# Substitutions in a minibinder against a Thermonema nuclease

Target, a nuclease from Thermonema, possibly a single domain of it: MIQEEDKAAEIALRLDAIAANLLYPSETDEPFEGFYWLIEKTEGALTKEEVRAILDLPDEVPIEERRFDAFFYPVAVPQDWHSEEELELVNQFQEMIFELRKLLRKPQVFVVGGEVEKEVYIVGKVKEHNFWAGLKTKIVET

Starting design, a minibinder of 92 residues: GEEEEEEEDLEDLEDMLDMMIYWYMRILRREEDEERRRRNEARFMDWVRFMKRELAEAERRAPGESELIRRVEERLRIAFRLYRELRRRRNQ

Computed backbone of the complex, before any changes:
């Protein structure tokens, strides 16, 4: 029995807690869910083909990689037009991102699926461990 | 190998510091609510403390990466100067 699965589940629960009160805004507001991947990759960035294999996706399902800072820019960078409520959300997202970056090495963002509804995986290797973990959410884009 | 992993760790610290400095420059320049300002300053310092610990560990593991270490150190100095400036403006 591998001890890493118990630790991975624990990390996924910590990720749940880190993001528990936040919704990623697109055309819908969607929550984050912690997850983990027990895979044998020990170094380097994930490729789209590796993500396809991990998720067991059909060849026709599109996968896009977005830059981490670009994905989070709309919620983590204050703008001149932001209200006080929006600035508070910016602060909360920055807190989430800070805690995420403490746990994950160089997280990547993969956007998976359909023309309108897409699954988003924010994933990185967990520091000091041999498994990967992250947050997933959904976005609606047209 | 391990040298490439250690280099990636230092580059990640550099990227995190650039992002953090950029974010806090924009937030703290515009924040008028005292409680939010105080929270943002505390969080900024938590980032700075975390990054200092990570750099110290990276320097012990990869002393041969002197240029990357220097770039991270420079960003830490910028972050600390920003903090002092924000504290000084608050005390006015």

The binder's first two helices lie against a mostly helical face of the target. Nonpolar residues such as the target's Ala76, Val77, Ile97 and Phe98 sit between its acidic Glu84 and Glu88 and its basic Arg101, Arg105 and Lys106.

All structures and outcomes here are model predictions, not experimental measurements. Each design is made from and compared with the reference, the best design up to that point.

## Leucine at 23

Leucine in place of Trp23, in the binder's first helix, is predicted to strengthen binding. Both side chains pack on the target's Ala76, Val77 and Gln94, but leucine trades Ile97 for Phe98. Binder Arg43 also gains a hydrogen bond to target Gln94, so leucine may let the helices settle more favorably. This design becomes the reference.

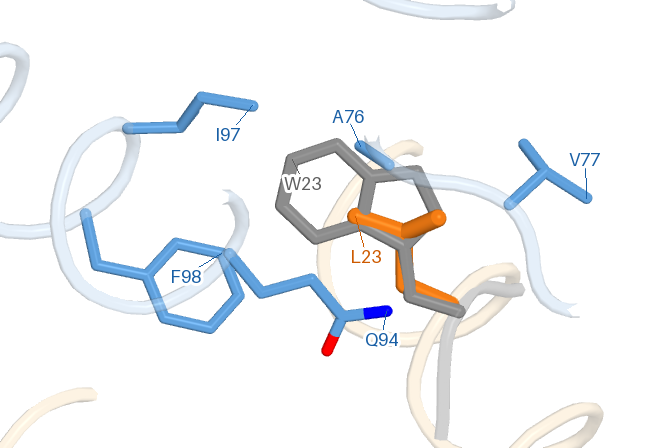
Leucine (orange) in place of Trp23 (gray), with the target's Ala76, Val77, Gln94, Ile97 and Phe98 in blue. Dashes in these pictures mark polar contacts in a single prediction; the description keeps to bonds found in a majority of the models.

## Tyrosines at 5 and 27

With tyrosine in place of both Glu5 and Ile27 in the first helix, predicted binding weakens. Tyr5 packs on the target's Gly44, Ala45 and Lys106 but cannot keep glutamate's salt bridge to Arg105. Tyr27 leaves target Gln94 for Pro78 and Asp80, and the binder shifts. Either substitution could be responsible, and neither is kept.

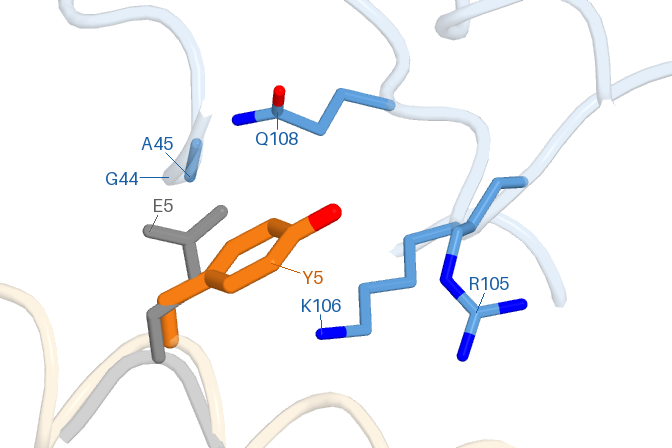
Tyrosine in place of Glu5 near target Gly44, Arg105 and Lys106, with the old binder laid onto the new pose.

## Alanine at 9, serine at 16, isoleucine at 72

Alanine in place of Asp9, serine in place of Met16 and isoleucine in place of Val72 are together predicted to weaken binding greatly. The binder can no longer be placed with confidence. In the reference, which stays, Asp9 pairs with target Arg105 and Met16 packs on target Arg101, while the third helix's Val72 has no steady target contact.

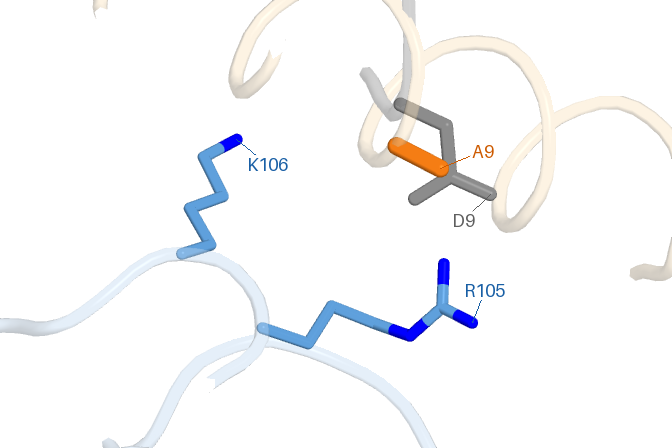
Alanine in place of Asp9, beside target Arg105 and Lys106.

## Isoleucine at 50

On its own, isoleucine in place of Phe50 is predicted to weaken binding severely, leaving no reliable bound structure. The second-helix phenylalanine rests on target Lys102, and a shorter, branched side chain probably cannot replace that flat ring. Phe50 stays.

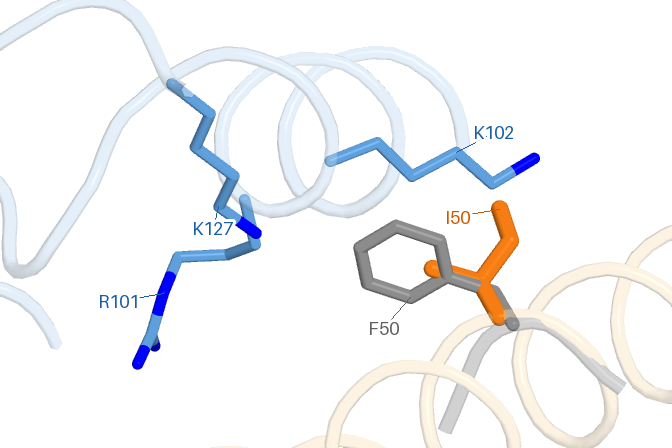
Isoleucine in place of Phe50, laid onto the earlier pose near target Arg101, Lys102 and Lys127.

## Tyrosine at 26, lysine at 36

Combining tyrosine in place of Arg26 with lysine in place of Arg36 sharply weakens predicted binding, and the binder's position becomes uncertain. Arg26 packs on target Val77 and Pro78 and hydrogen bonds to the proline's backbone, while Arg36 pairs with target Glu84. Disturbing both may loosen this end of the interface. Both arginines remain.

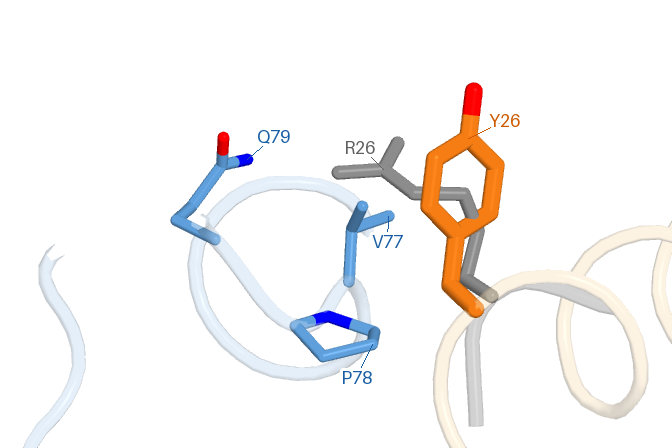
Tyrosine in place of Arg26, laid onto the earlier pose by target Val77, Pro78 and Gln79.

## Alanine at 9, serine at 16, phenylalanine at 40

Alanine in place of Asp9, serine in place of Met16 and phenylalanine in place of Asn40 leave predicted binding about unchanged. Ala9 loses the salt bridge to target Arg105, and Ser16 hydrogen bonds to target Arg101 instead of packing on it. Phe40 exchanges a hydrogen bond to target Asn91 for packing on Gln94 and Phe98, which may offset losses in the first helix. The reference stands.

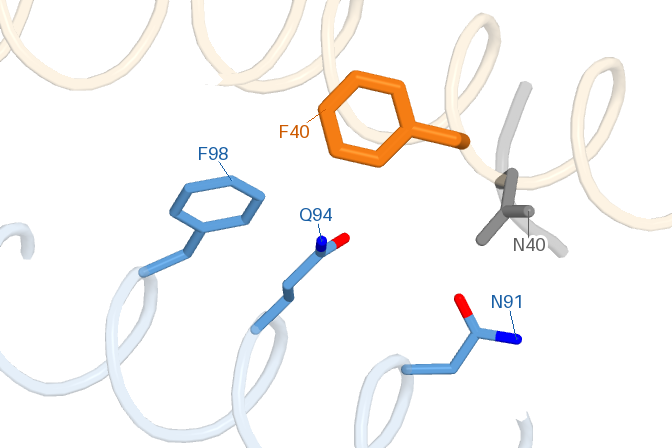
Phenylalanine in place of Asn40, with target Asn91, Gln94 and Phe98.

## Leucine at 44, tyrosine at 50

Two second-helix substitutions, leucine in place of Phe44 and tyrosine in place of Phe50, are predicted to strengthen binding. Tyr50 keeps a ring on target Lys102 and adds a hydrogen bond to Lys127. Position 44 has no steady target contact either way, so the new hydroxyl is the likelier cause, though it is not tested alone. Both carry forward.

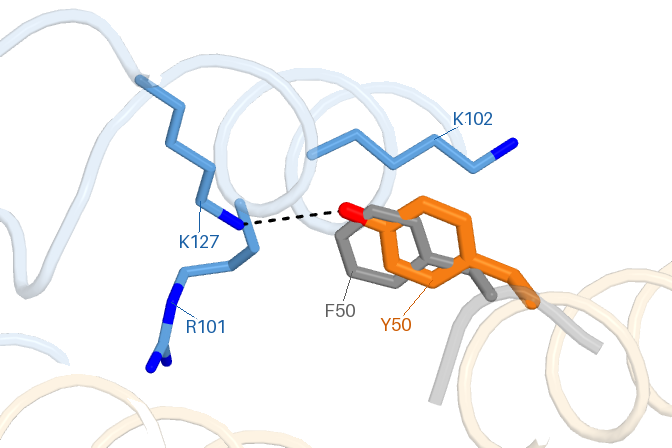
Tyrosine in place of Phe50, with target Arg101, Lys102 and Lys127.

## Asparagines at 5 and 30, histidine at 11

With asparagine in place of Glu5, histidine in place of Glu11 and asparagine in place of Arg30, predicted binding is far weaker. No dependable bound structure emerges. The glutamates pair with target Arg105 and Lys106, whereas Arg30 only grazes the region around target Pro78, so lost negative charge is a plausible cause. None is kept.

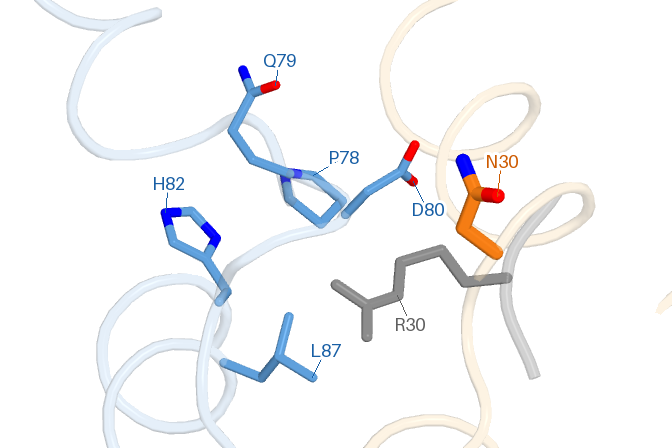
Asparagine in place of Arg30, laid onto the earlier pose near target Pro78, Gln79 and Asp80.

## Phenylalanine at 27, isoleucine at 36, lysine at 47

Phenylalanine in place of Ile27, isoleucine in place of Arg36 and lysine in place of Trp47 are predicted to weaken binding. Ile36 forfeits salt bridges to target Glu84 and Glu88. Lys47 still touches target Phe98 and pairs with Glu95, but loses tryptophan's packing on Lys102. Phe27 reaches target Asn91 as the binder shifts. The gains apparently fall short of the losses, and the reference holds.

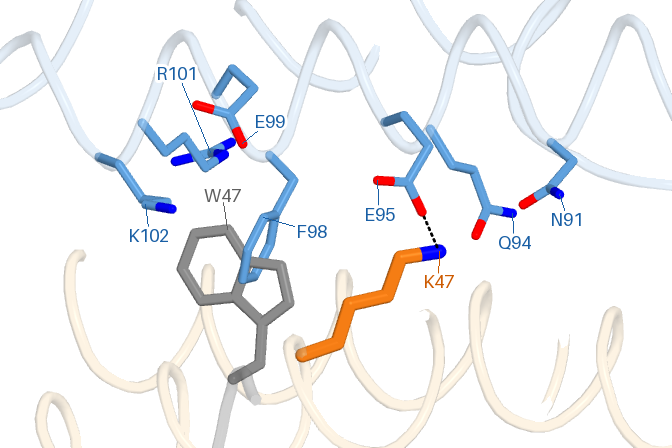
Lysine in place of Trp47, near target Glu95, Phe98 and Lys102.

## Arginine at 1, tyrosine at 23

Arginine in place of Gly1, together with tyrosine in place of Leu23, is predicted to strengthen binding greatly. Arg1 loses glycine's backbone hydrogen bond to target Glu43 and makes no steady contact. Tyr23 keeps the target's Ala76, Val77 and Gln94 but leaves Tyr73 and Phe98. Elsewhere, binder Met16 reaches target Phe98 and binder Asn40 hydrogen bonds to target Asn91. These contacts do not readily explain so large a gain. This is the new reference.

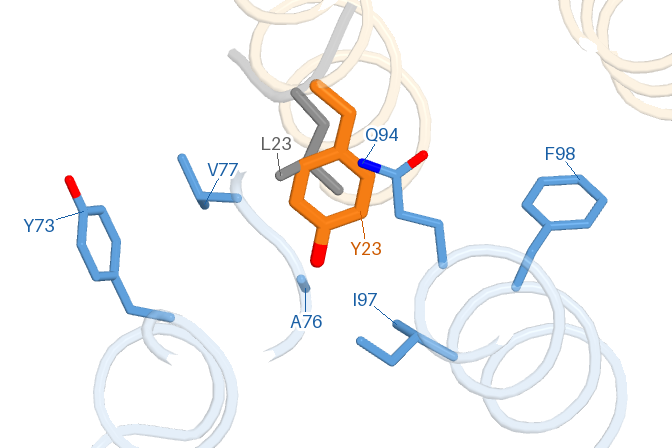
Tyrosine in place of Leu23, among target Tyr73, Ala76, Val77, Gln94 and Phe98.

## Isoleucine at 31, lysine at 36

Isoleucine in place of the loop residue Glu31 and lysine in place of Arg36 make predicted binding much weaker. Arg36 pairs with target Glu84 and Glu88 and packs on Leu87 and Asn91. Lysine hardly reaches the glutamates, and Ile31 only brushes target Glu84. Arginine's length and broad charged tip seem to matter beyond charge alone. Neither substitution is retained.

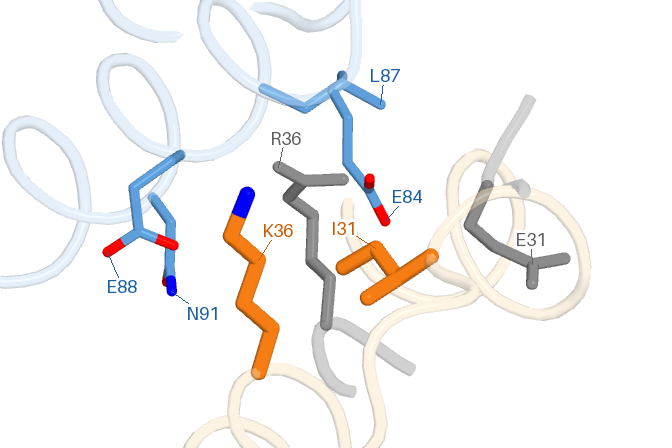
Lysine in place of Arg36 and isoleucine in place of Glu31, with target Glu84, Leu87, Glu88 and Asn91.

## Serine at 16

By itself, serine in place of Met16 is predicted to weaken binding substantially. It hydrogen bonds to target Arg101 but loses methionine's packing on Phe98. The binder shifts, with Met20 also leaving target Phe98 and Tyr23 leaving target Ala76 and Val77. In this setting, methionine seems needed to cover Phe98, and the reference keeps it.

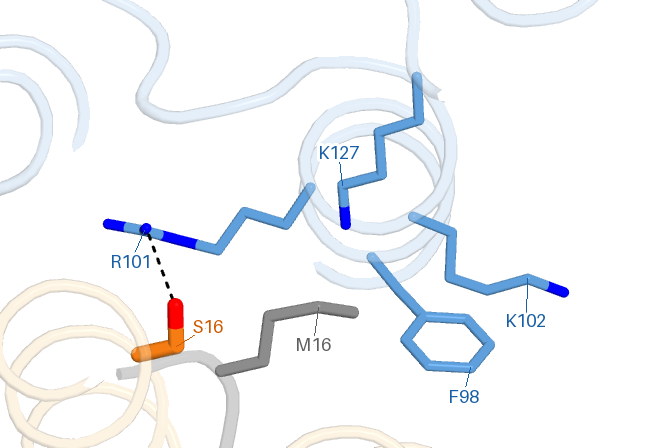
Serine in place of Met16, near target Phe98 and Arg101.

## Serine at 1, phenylalanine at 40, tyrosine at 47

Serine in place of Arg1, phenylalanine in place of Asn40 and tyrosine in place of Trp47 together weaken predicted binding greatly. Ser1 gains a backbone hydrogen bond to target Glu43, and Phe40 packs on target Asn91 instead of hydrogen bonding to it. Tyr47 keeps target Phe98 but loses Gln94 and a hydrogen bond to Glu95, which may be the main cost. The reference is unchanged.

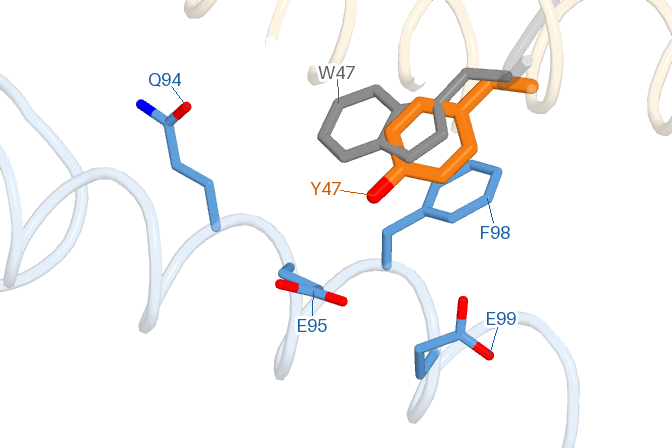
Tyrosine in place of Trp47, with target Gln94, Glu95 and Phe98.

## Serine at 16, phenylalanine at 40, leucine at 43

Serine in place of Met16, phenylalanine in place of Asn40 and leucine in place of Arg43 are predicted to strengthen binding. Ser16 again hydrogen bonds to target Arg101. The other two give up hydrogen bonds for packing: Phe40 on target Val90, Asn91 and Gln94, and Leu43 on target Gln94, Glu95 and Phe98. This nonpolar surface may make up for the missing methionine. All three enter the reference.

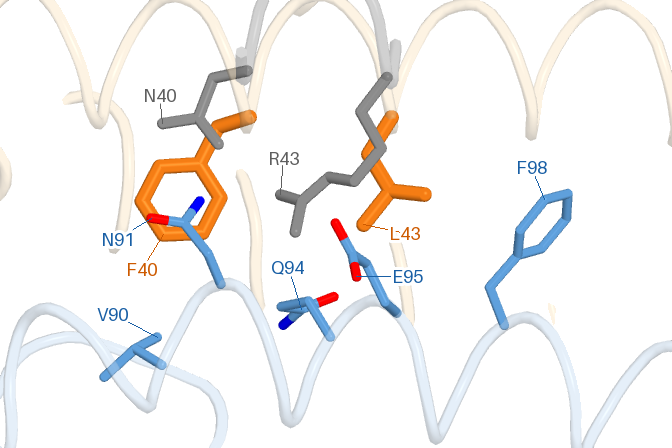
Leucine in place of Arg43 and phenylalanine in place of Asn40, along target Val90, Asn91, Gln94, Glu95 and Phe98.

## Leucine at 19, alanine at 26, isoleucine at 31

With leucine in place of Met19, alanine in place of Arg26 and isoleucine in place of Glu31, binding is predicted to weaken sharply. Met19 spans the target's Phe68, Asp69, Ile97 and Arg101, of which leucine keeps only Phe68. Ala26 touches target Pro78 instead of Tyr73 and Val77, and Ile31 makes no steady contact. Shorter side chains at 19 and 26 probably leave gaps. The design is set aside.

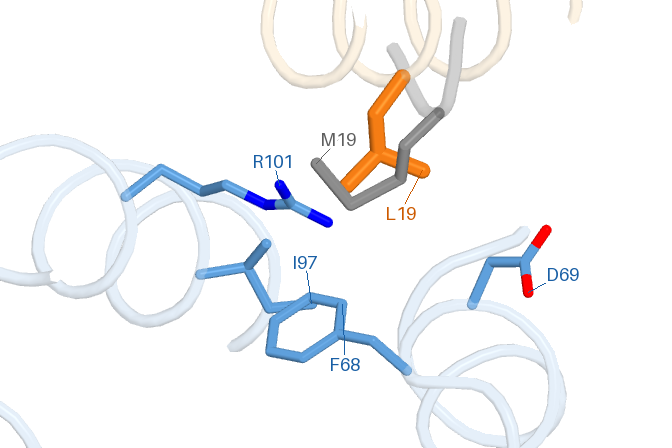
Leucine in place of Met19, with target Phe68, Asp69, Ile97 and Arg101.

## Tyrosine at 47

Tyrosine in place of Trp47, with nothing else changed, is predicted to weaken binding severely. The model cannot settle on a bound arrangement. Tryptophan packs on both Phe98 and Arg101 of the target, and a single ring is presumably too small to do the same. Trp47 stays.

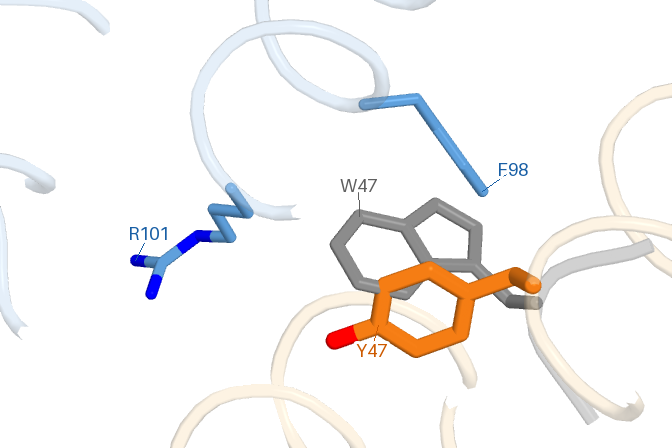
Tyrosine in place of Trp47, by target Phe98 and Arg101.

## Serine at 1, tyrosine at 47, isoleucine at 72

Serine in place of Arg1, tyrosine in place of Trp47 and isoleucine in place of Val72 give much weaker predicted binding. Tyr47 touches target Phe98 but misses Arg101, consistent with the need for a larger ring. Positions 1 and 72 make little or no target contact before or after. None carries forward.

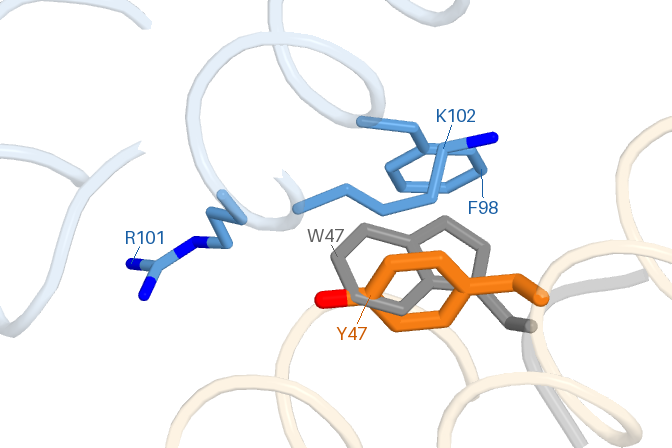
Tyrosine in place of Trp47, with target Phe98, Arg101 and Lys102.

## What the target wants

The best design carries Arg1, Ser16, Tyr23, Phe40, Leu43, Leu44 and Tyr50. It has a confidently modelled interface and is predicted to bind far more strongly than the start.

Final sequence: REEEEEEEDLEDLEDSLDMMIYYYMRILRREEDEERRRRFEALLMDWVRYMKRELAEAERRAPGESELIRRVEERLRIAFRLYRELRRRRNQ

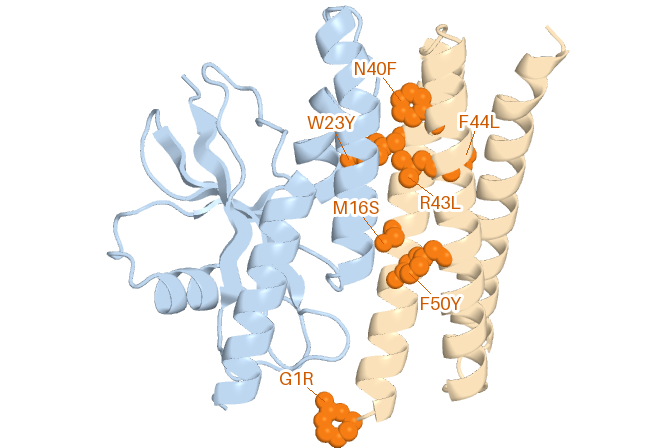
The final complex, with the target pale blue, the binder pale orange and side chains that differ from the start as orange spheres.

The predictions favor broad nonpolar packing along the target helix bearing Gln94 and Phe98, supplied by the binder's Phe40, Leu43, Trp47 and Tyr50. Position 47 needs tryptophan's large surface, and position 50 a ring, probably with a hydroxyl for target Lys127. In the first helix, they favor a long, flexible methionine at 19 and tyrosine at 23 against target Ala76 and Val77.

At the edges, they favor complementary charge: the binder's acidic Glu8, Asp9, Glu11 and Asp12 facing the target's Arg101, Arg105 and Lys106, and binder Arg36 reaching target Glu84 and Glu88. Much of this evidence comes from combined substitutions.

The predictions argue against tyrosine at 47, isoleucine at 50 and, less directly, replacing Arg26 or Arg36 or stripping acidic residues from the first helix. Serine at 16 is best avoided without added packing nearby, as it is tolerated only in designs that also carry Phe40.